# Mutating a minibinder against a DUF2187 domain-containing protein

Target, a DUF2187 domain-containing protein from Tetragenococcus halophilus: MIQEKIHVGGLNFDKPKPTVSKKKGIKLGDICRAKSEMFSGWLRCEVVKLYQNAAMVKIIACRNPQDDVVQHELDDVAIVRIRDLTVLKEVS

Starting minibinder: MSKLEREIKDIKERLQSKIEIFEEEPDEDDASTYNRYKLILSLLNKLEKAGKVESVIELIKSILDEGSISKTEFSALYKEMKKILKE

Here is the predicted structure of the unmutated complex.
Amino acid sequence: MIQEKIHVGGLNFDKPKPTVSKKKGIKLGDICRAKSEMFSGWLRCEVVKLYQNAAMVKIIACRNPQDDVVQHELDDVAIVRIRDLTVLKEVS
Amino acid sequence: MSKLEREIKDIKERLQSKIEIFEEEPDEDDASTYNRYKLILSLLNKLEKAGKVESVIELIKSILDEGSISKTEFSALYKEMKKILKE
Repeated sequence: MIQEKIHVGGLNFDKPKPTVSKKKGIKLGDICRAKSEMFSGWLRCEVVKLYQNAAMVKIIACRNPQDDVVQHELDDVAIVRIRDLTVLKEVS
Repeated sequence: MSKLEREIKDIKERLQSKIEIFEEEPDEDDASTYNRYKLILSLLNKLEKAGKVESVIELIKSILDEGSISKTEFSALYKEMKKILKE
């Protein structure tokens, strides 16, 4: 039970969750542009969890105002494909 | 209403189970499936709060019984749930 629920503090994990994406160098906490079928336009989001080929993101803002409803319905959290993420350079 | 309440609880538990499965180690193709189930659960909670859940119970059960929800099934269910919320 604990192992399946507490992947961070459990017993031996078969596969640790990555903290950096091998394909794009995406890291936890990175601010990204994302695409997803759930949304009409791109999203600005923060990477909060990395998987092998996907990431869980916290949605910061939607480019298309129509998507604000979907963002709210998802409680600001979505899973997206890593191929659909682009790291935004730190500007400010 | 106790009977309806049990059906709603069962459907929510089934949806939450699907969400947990697809949250654990999603494949690239599972990203959309996770989001679809989360949206359905969100709308189900809103319909329950509005007292309008009864008309979608059987449709949701049918979709859950078929396995993973497809894009076509999701689109139809999502549209229907949004429509009912507006009524």

All structures and binding changes here came from a computational model that assessed predicted interfaces, and none was measured.

## Contacts from helices 1, 2 and 4 and the first loop

Step 1 introduced N35H, and predicted affinity fell sharply. In the binder's helix 2, N35 had packed against target M38 and A78 and hydrogen-bonded to the backbone of target I79. The histidine variant could not be placed reliably on the target. A ring probably could not reproduce the fit of the small amide against that strand.

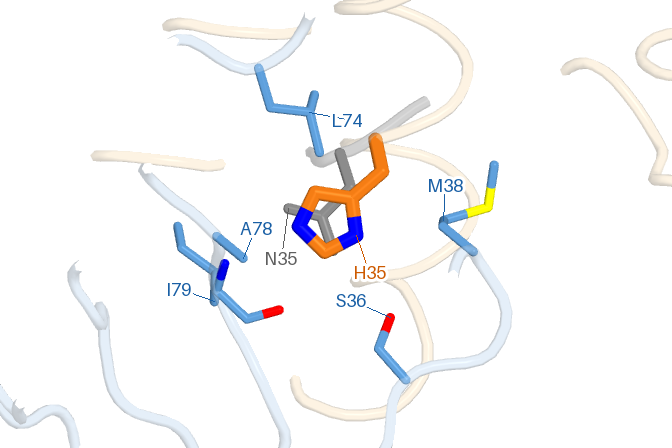
N35H beside target M38, A78 and I79, with the old side chain in gray, the new one in orange and target residues in blue. Each close-up shows one of several predicted models, with close polar atoms joined by dashes; a bond that most other predictions lack is treated as absent in the text.

Step 2, E24S in helix 1, also brought a steep fall in predicted affinity. The glutamate had only grazed target K17 and Y51, and the serine still brushed Y51. Elsewhere, binder K46 gained a salt bridge to target E73, while binder Y78 stopped packing on that residue. These modest shifts did not explain so large a loss.

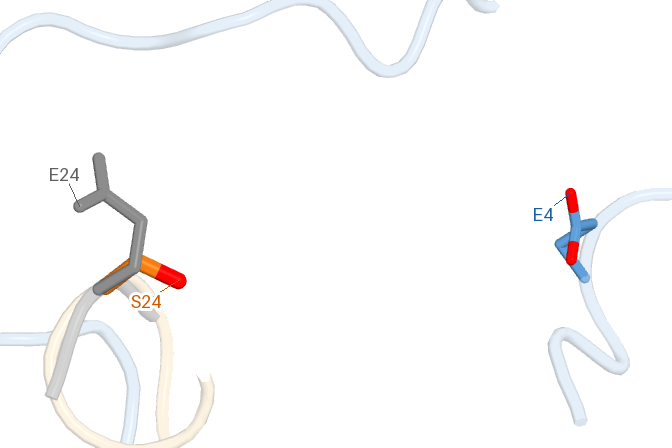
E24S, shown with target E4.

With E23D in step 3, predicted affinity dropped far below that of the starting design. Binder E23, in helix 1, had made a backbone hydrogen bond with target Y51 and lain against target M56. No convincing complex emerged with aspartate. The charge was unchanged, so the shorter reach or aspartate's poorer fit in a helix may have been responsible.

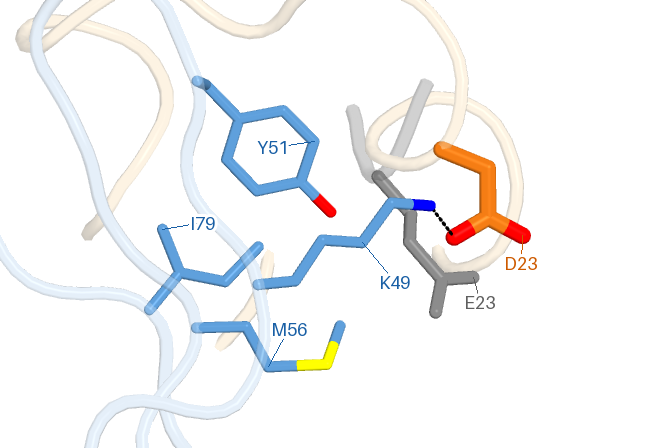
E23D among target K49, Y51, M56 and I79.

Step 4 tried F74Y in helix 4 and left predicted affinity about level. The phenylalanine had rested on target M38, whereas the tyrosine hardly reached it, and binder Y78 lost its packing on target E73. The model tolerated this looser arrangement, but the added hydroxyl offered no evident benefit. The starting design remained the current lead.

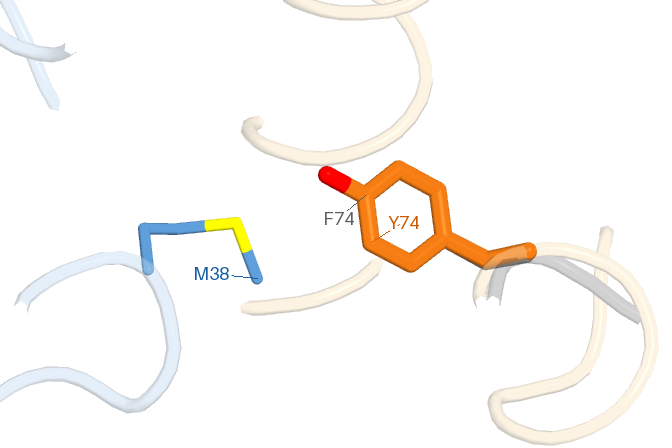
F74Y near target M38, with the old binder laid onto the new pose.

Step 5 made P26A, and predicted affinity rose greatly. In the loop between helices 1 and 2, the alanine packed on target Y51 and I79, just as the proline had. The differences lay nearby: binder E23 gained a backbone hydrogen bond with target K49, binder Y34 gained packing on target A78, and binder S32 eased away from target E37. Removing proline's backbone constraint may have let the flanking helices settle better against the target's strands while keeping a small nonpolar contact. P26A was carried forward as the current lead.

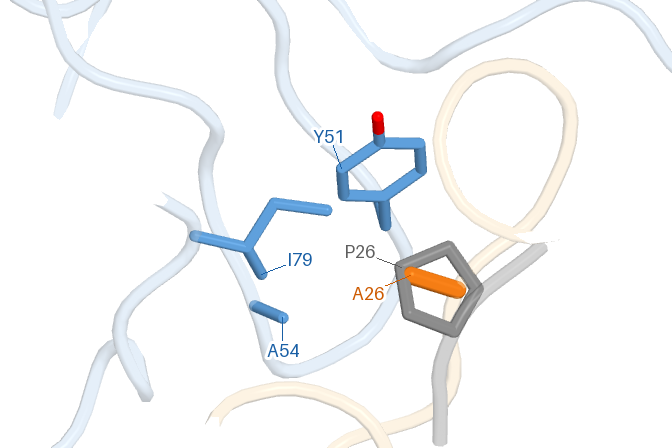
P26A with target Y51, A54 and I79.

I11L, in step 6, made no appreciable difference to predicted affinity. Neither residue at this helix 1 position kept a steady contact with the target, so one hydrophobic isomer apparently served as well as the other. The mutation was not retained.

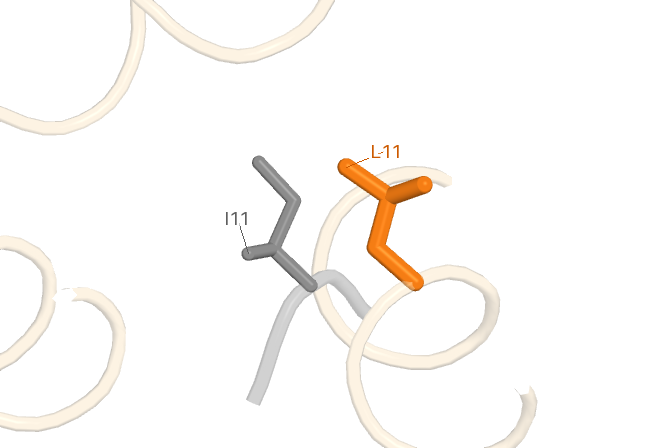
I11L, with no target residue close enough to be drawn.

## Along helix 2

Step 7 placed N35Q on the current lead, and predicted affinity fell a long way. Glutamine kept the amide that asparagine had offered to the backbone of target I79, but carried it one carbon farther out, and the binding pose became uncertain. Together with N35H, this suggested a site with little room, where the exact position of the hydrogen-bonding group mattered.

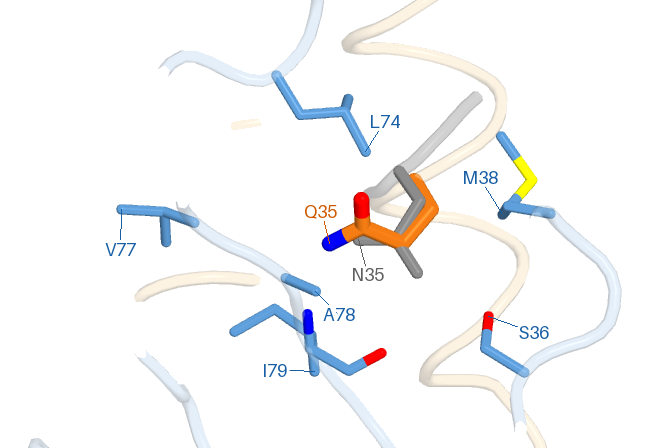
N35Q near target M38, L74, V77, A78 and I79.

Predicted affinity fell heavily in step 8, with K38M. Binder K38 had packed along target L74 and hydrogen-bonded to the backbones of target L74 and V77. The model found no dependable placement for the variant. Methionine resembles the greasy stem of lysine but lacks the ammonium group that donates to backbone carbonyls, so that polar tip was probably the important part.

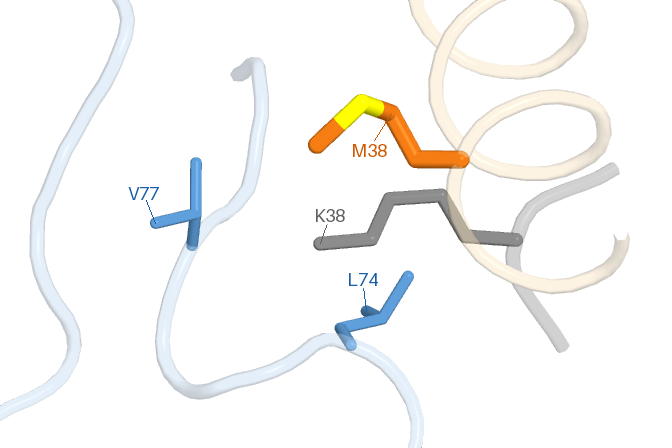
K38M beside target L74 and V77.

Step 9, Y34K, produced another large fall in predicted affinity. Binder Y34 had covered target A78 and I79, and with lysine in its place no well-defined complex was obtained. A broad aromatic ring suits this nonpolar stretch of strand, which a thin, charged side chain would be expected to cover poorly.

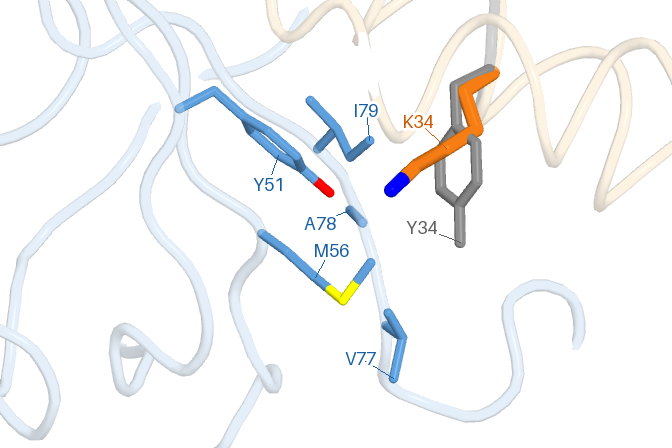
Y34K near target Y51, M56, V77, A78 and I79, with the variant laid onto the earlier design's pose.

A31K followed in step 10, and predicted affinity was again much lower. The binder's alanine had sat against target I79 and V80, and the lysine variant had no trustworthy pose. A methyl group allows a helix to approach a strand closely. Lysine probably crowded that space, and it may also have brought its positive charge too near target R81.

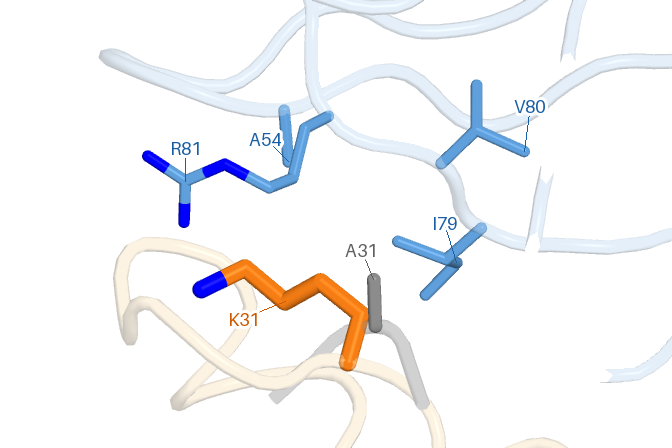
A31K among target A54, I79, V80 and R81.

In step 11, S42N held predicted affinity roughly steady. The serine had packed on target E73 and hydrogen-bonded to its backbone. Asparagine kept the bond and exchanged the packing for a hydrogen bond to target D75. However, binder Y34 lost contact with target A78, binder R36 with target M38, and binder K38 lost its bond to the backbone of target L74. The gain and losses may have offset each other, and the current lead kept its serine.

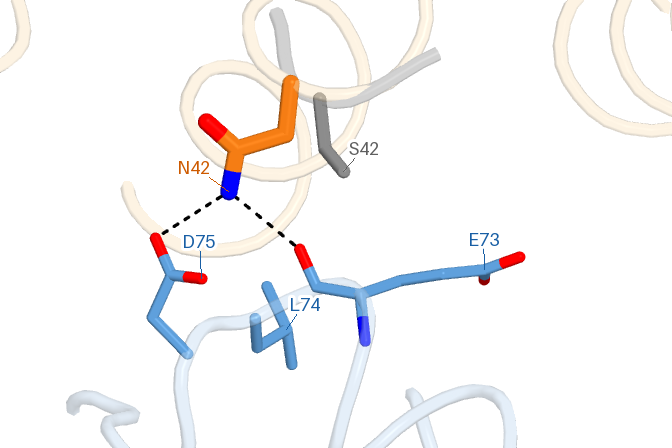
S42N beside target E73, L74 and D75.

Step 12 tested E28Y, under which predicted affinity fell markedly. Early in helix 2, binder E28 had packed against target N53 and R81 and formed a salt bridge with target R83. Tyrosine made no lasting contact with the target at all. This arginine-rich patch appeared to favor a carboxylate, for which a bulky neutral ring was a poor substitute.

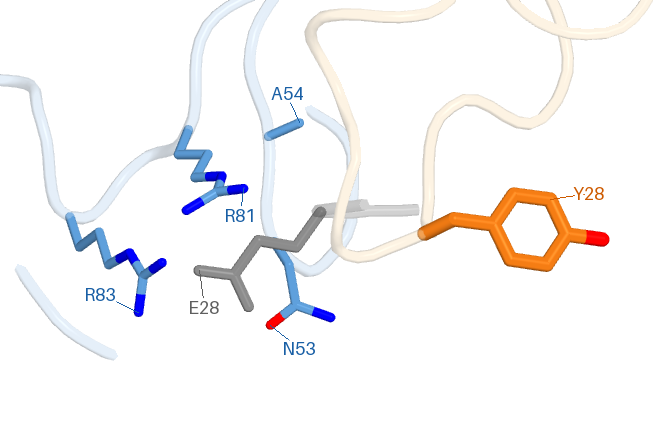
E28Y with target N53, A54, R81 and R83.

## Binder positions 24 and 32

E24Y, in step 13, sent predicted affinity far down. In the current lead, binder E24 had made a backbone hydrogen bond with target K17, and the tyrosine variant could not be docked with any certainty. Both serine and tyrosine had now fared badly here, although a bond involving backbone did little to explain why the side chain mattered.

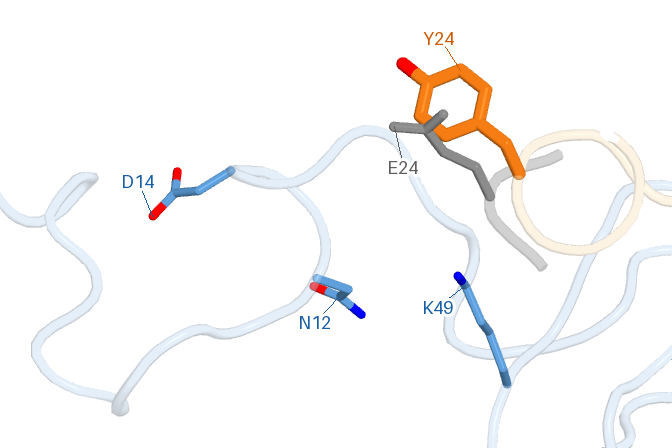
E24Y near target N12, D14 and K49.

Step 14 introduced S32N in helix 2, and predicted affinity rose. The serine had only skimmed target E37 and M38, whereas asparagine packed against E37. The somewhat longer polar side chain plausibly closed a gap beside this acidic loop residue without adding a like charge. The improvement came even though binder N35 and R36 lost packing on target M38 and binder L39 lost it on target V70. S32N joined P26A in the current lead.

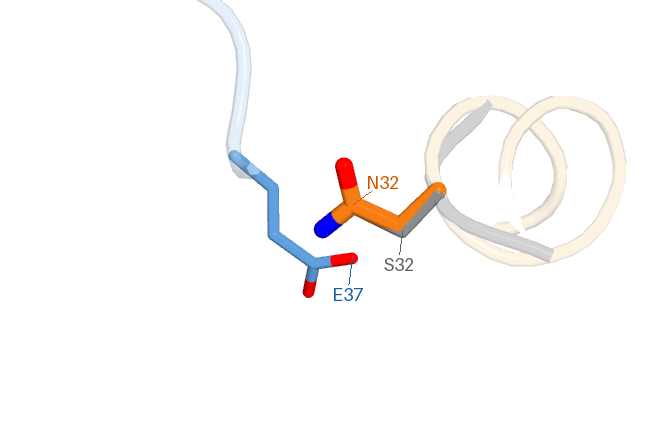
S32N next to target E37.

Step 15 reversed a charge with E24K, and predicted affinity was essentially unchanged. In this lead the glutamate lay only loosely near target K49 and Y51, while the lysine made a backbone hydrogen bond with target K17. A negative charge thus seemed unnecessary. Glutamate and lysine are both long, flexible and comfortable in helices, which may have set them apart from serine and tyrosine, though those were tested on earlier leads. E24 stayed.

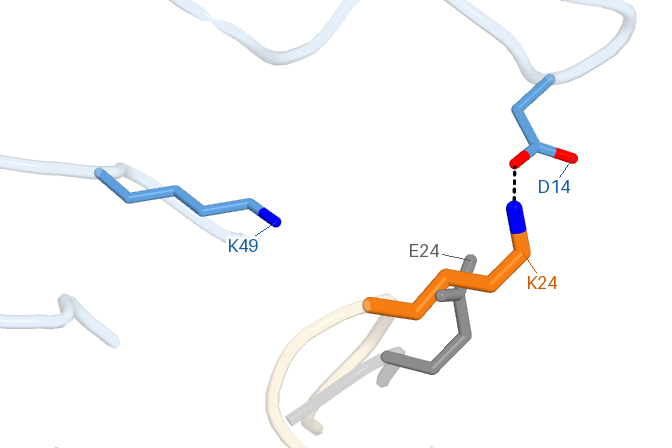
E24K with target D14 and K49.

## The rim of the interface and the surrounding helices

Predicted affinity hardly moved with K12M in step 16. This helix 1 position had no persistent target contact as either lysine or methionine, so the extra hydrophobicity had no evident partner. Binder A26 lost its packing on target I79 without a noticeable cost, and the mutation was set aside.

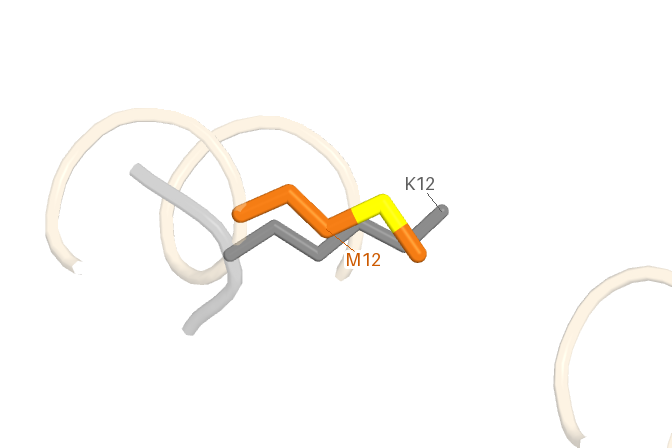
K12M, with no target residue near enough to appear.

Step 17 shortened a helix 2 side chain with L43V, leaving predicted affinity about where it had been. The leucine had packed on target E73, which the valine scarcely reached. Binder K46 picked up a salt bridge to that glutamate, while binder A26 lost contact with target I79. The salt bridge may have compensated for the lost packing, but the current lead kept L43.

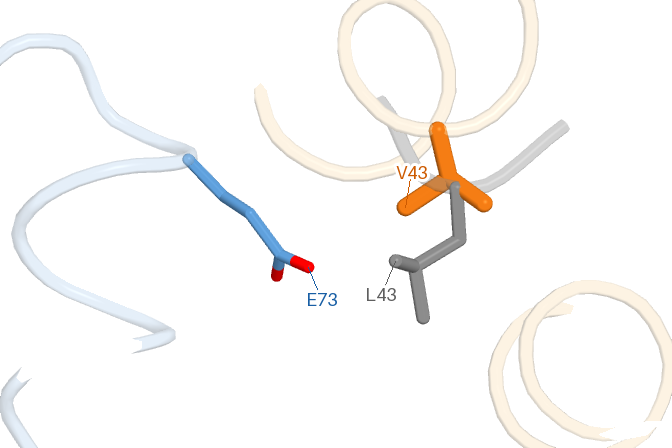
L43V beside target E73.

For V53T, in step 18, predicted affinity neither rose nor fell to any real degree. Valine and threonine are similar in shape, and neither engaged the target consistently from this site in helix 3. The packing of binder A26 on target I79 again disappeared with little apparent consequence. V53 was retained.

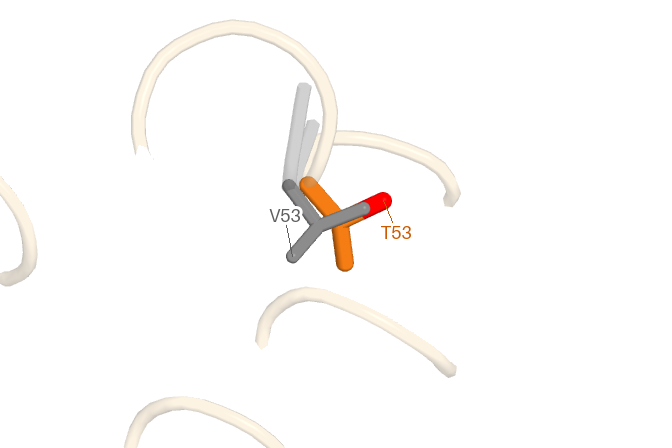
V53T, with no target residue within drawing distance.

Step 19 changed the binder's own E73, in helix 4, and E73S gave much the same predicted affinity as the current lead. Neither glutamate nor serine had a stable target contact, so removing the charge probably mattered little to the interface. The mutation was not adopted.

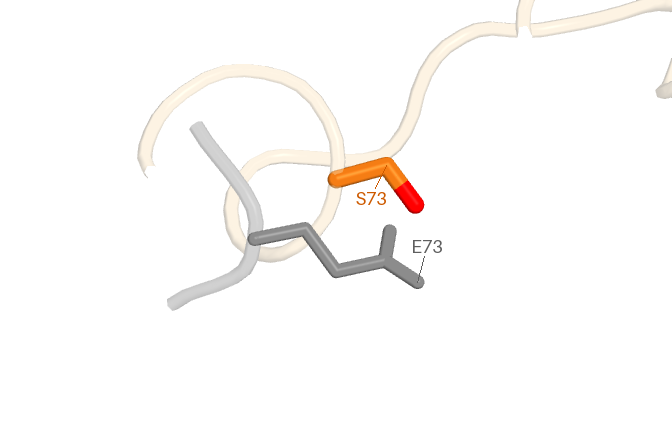
Binder mutation E73S, with no target residue close enough to be shown.

## The resulting interface

The best design overall was P26A/S32N. Its predicted affinity was far higher than that of the starting design, and its interface was modelled with confidence.

Final sequence: MSKLEREIKDIKERLQSKIEIFEEEADEDDANTYNRYKLILSLLNKLEKAGKVESVIELIKSILDEGSISKTEFSALYKEMKKILKE

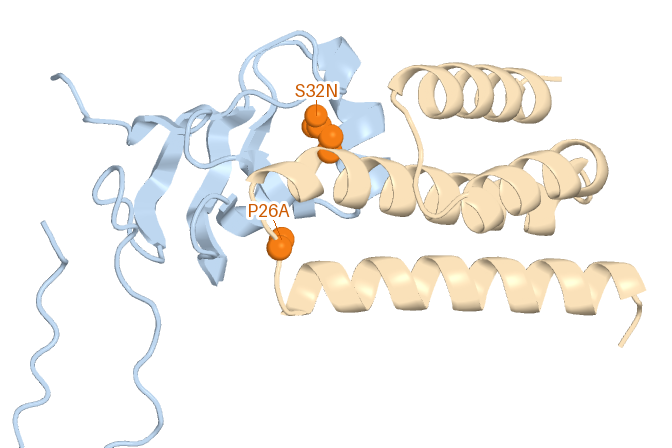
The whole final complex, with the target in pale blue, the binder in pale orange and the side chains that differ from the start as orange spheres.

The predictions favored a close fit of binder helix 2 against the target strand running from V77 to R81. That called for a small residue at binder position 31 against target I79 and V80, an aromatic ring at 34 over target A78 and I79, and asparagine at 35 to bond with the backbone of target I79. Lysine at 38 supplied a donor for the backbones of target L74 and V77, and glutamate at 28 paired with target R83.

Around this core, the model preferred alanine to proline at binder position 26, beside target Y51 and I79, and asparagine to serine at 32, against target E37. It favored glutamate over aspartate at 23, by target K49, Y51 and M56, and accepted a long side chain of either charge at 24. Binder F74, S42 and L43, facing target M38 or E73, each tolerated a conservative replacement. Binder R36 paired with target E37, L39 packed on target M38, E73 and L74, and Y78 and K82 engaged target E73, but none of these binder positions was mutated.

The predictions argued against enlarging binder residue 35, putting lysine at 31 or 34, removing the charged groups at 28 and 38, shortening 23, or using serine or tyrosine at 24. The mutations tried away from the target, at binder positions 11, 12, 53 and 73, offered no predicted gain.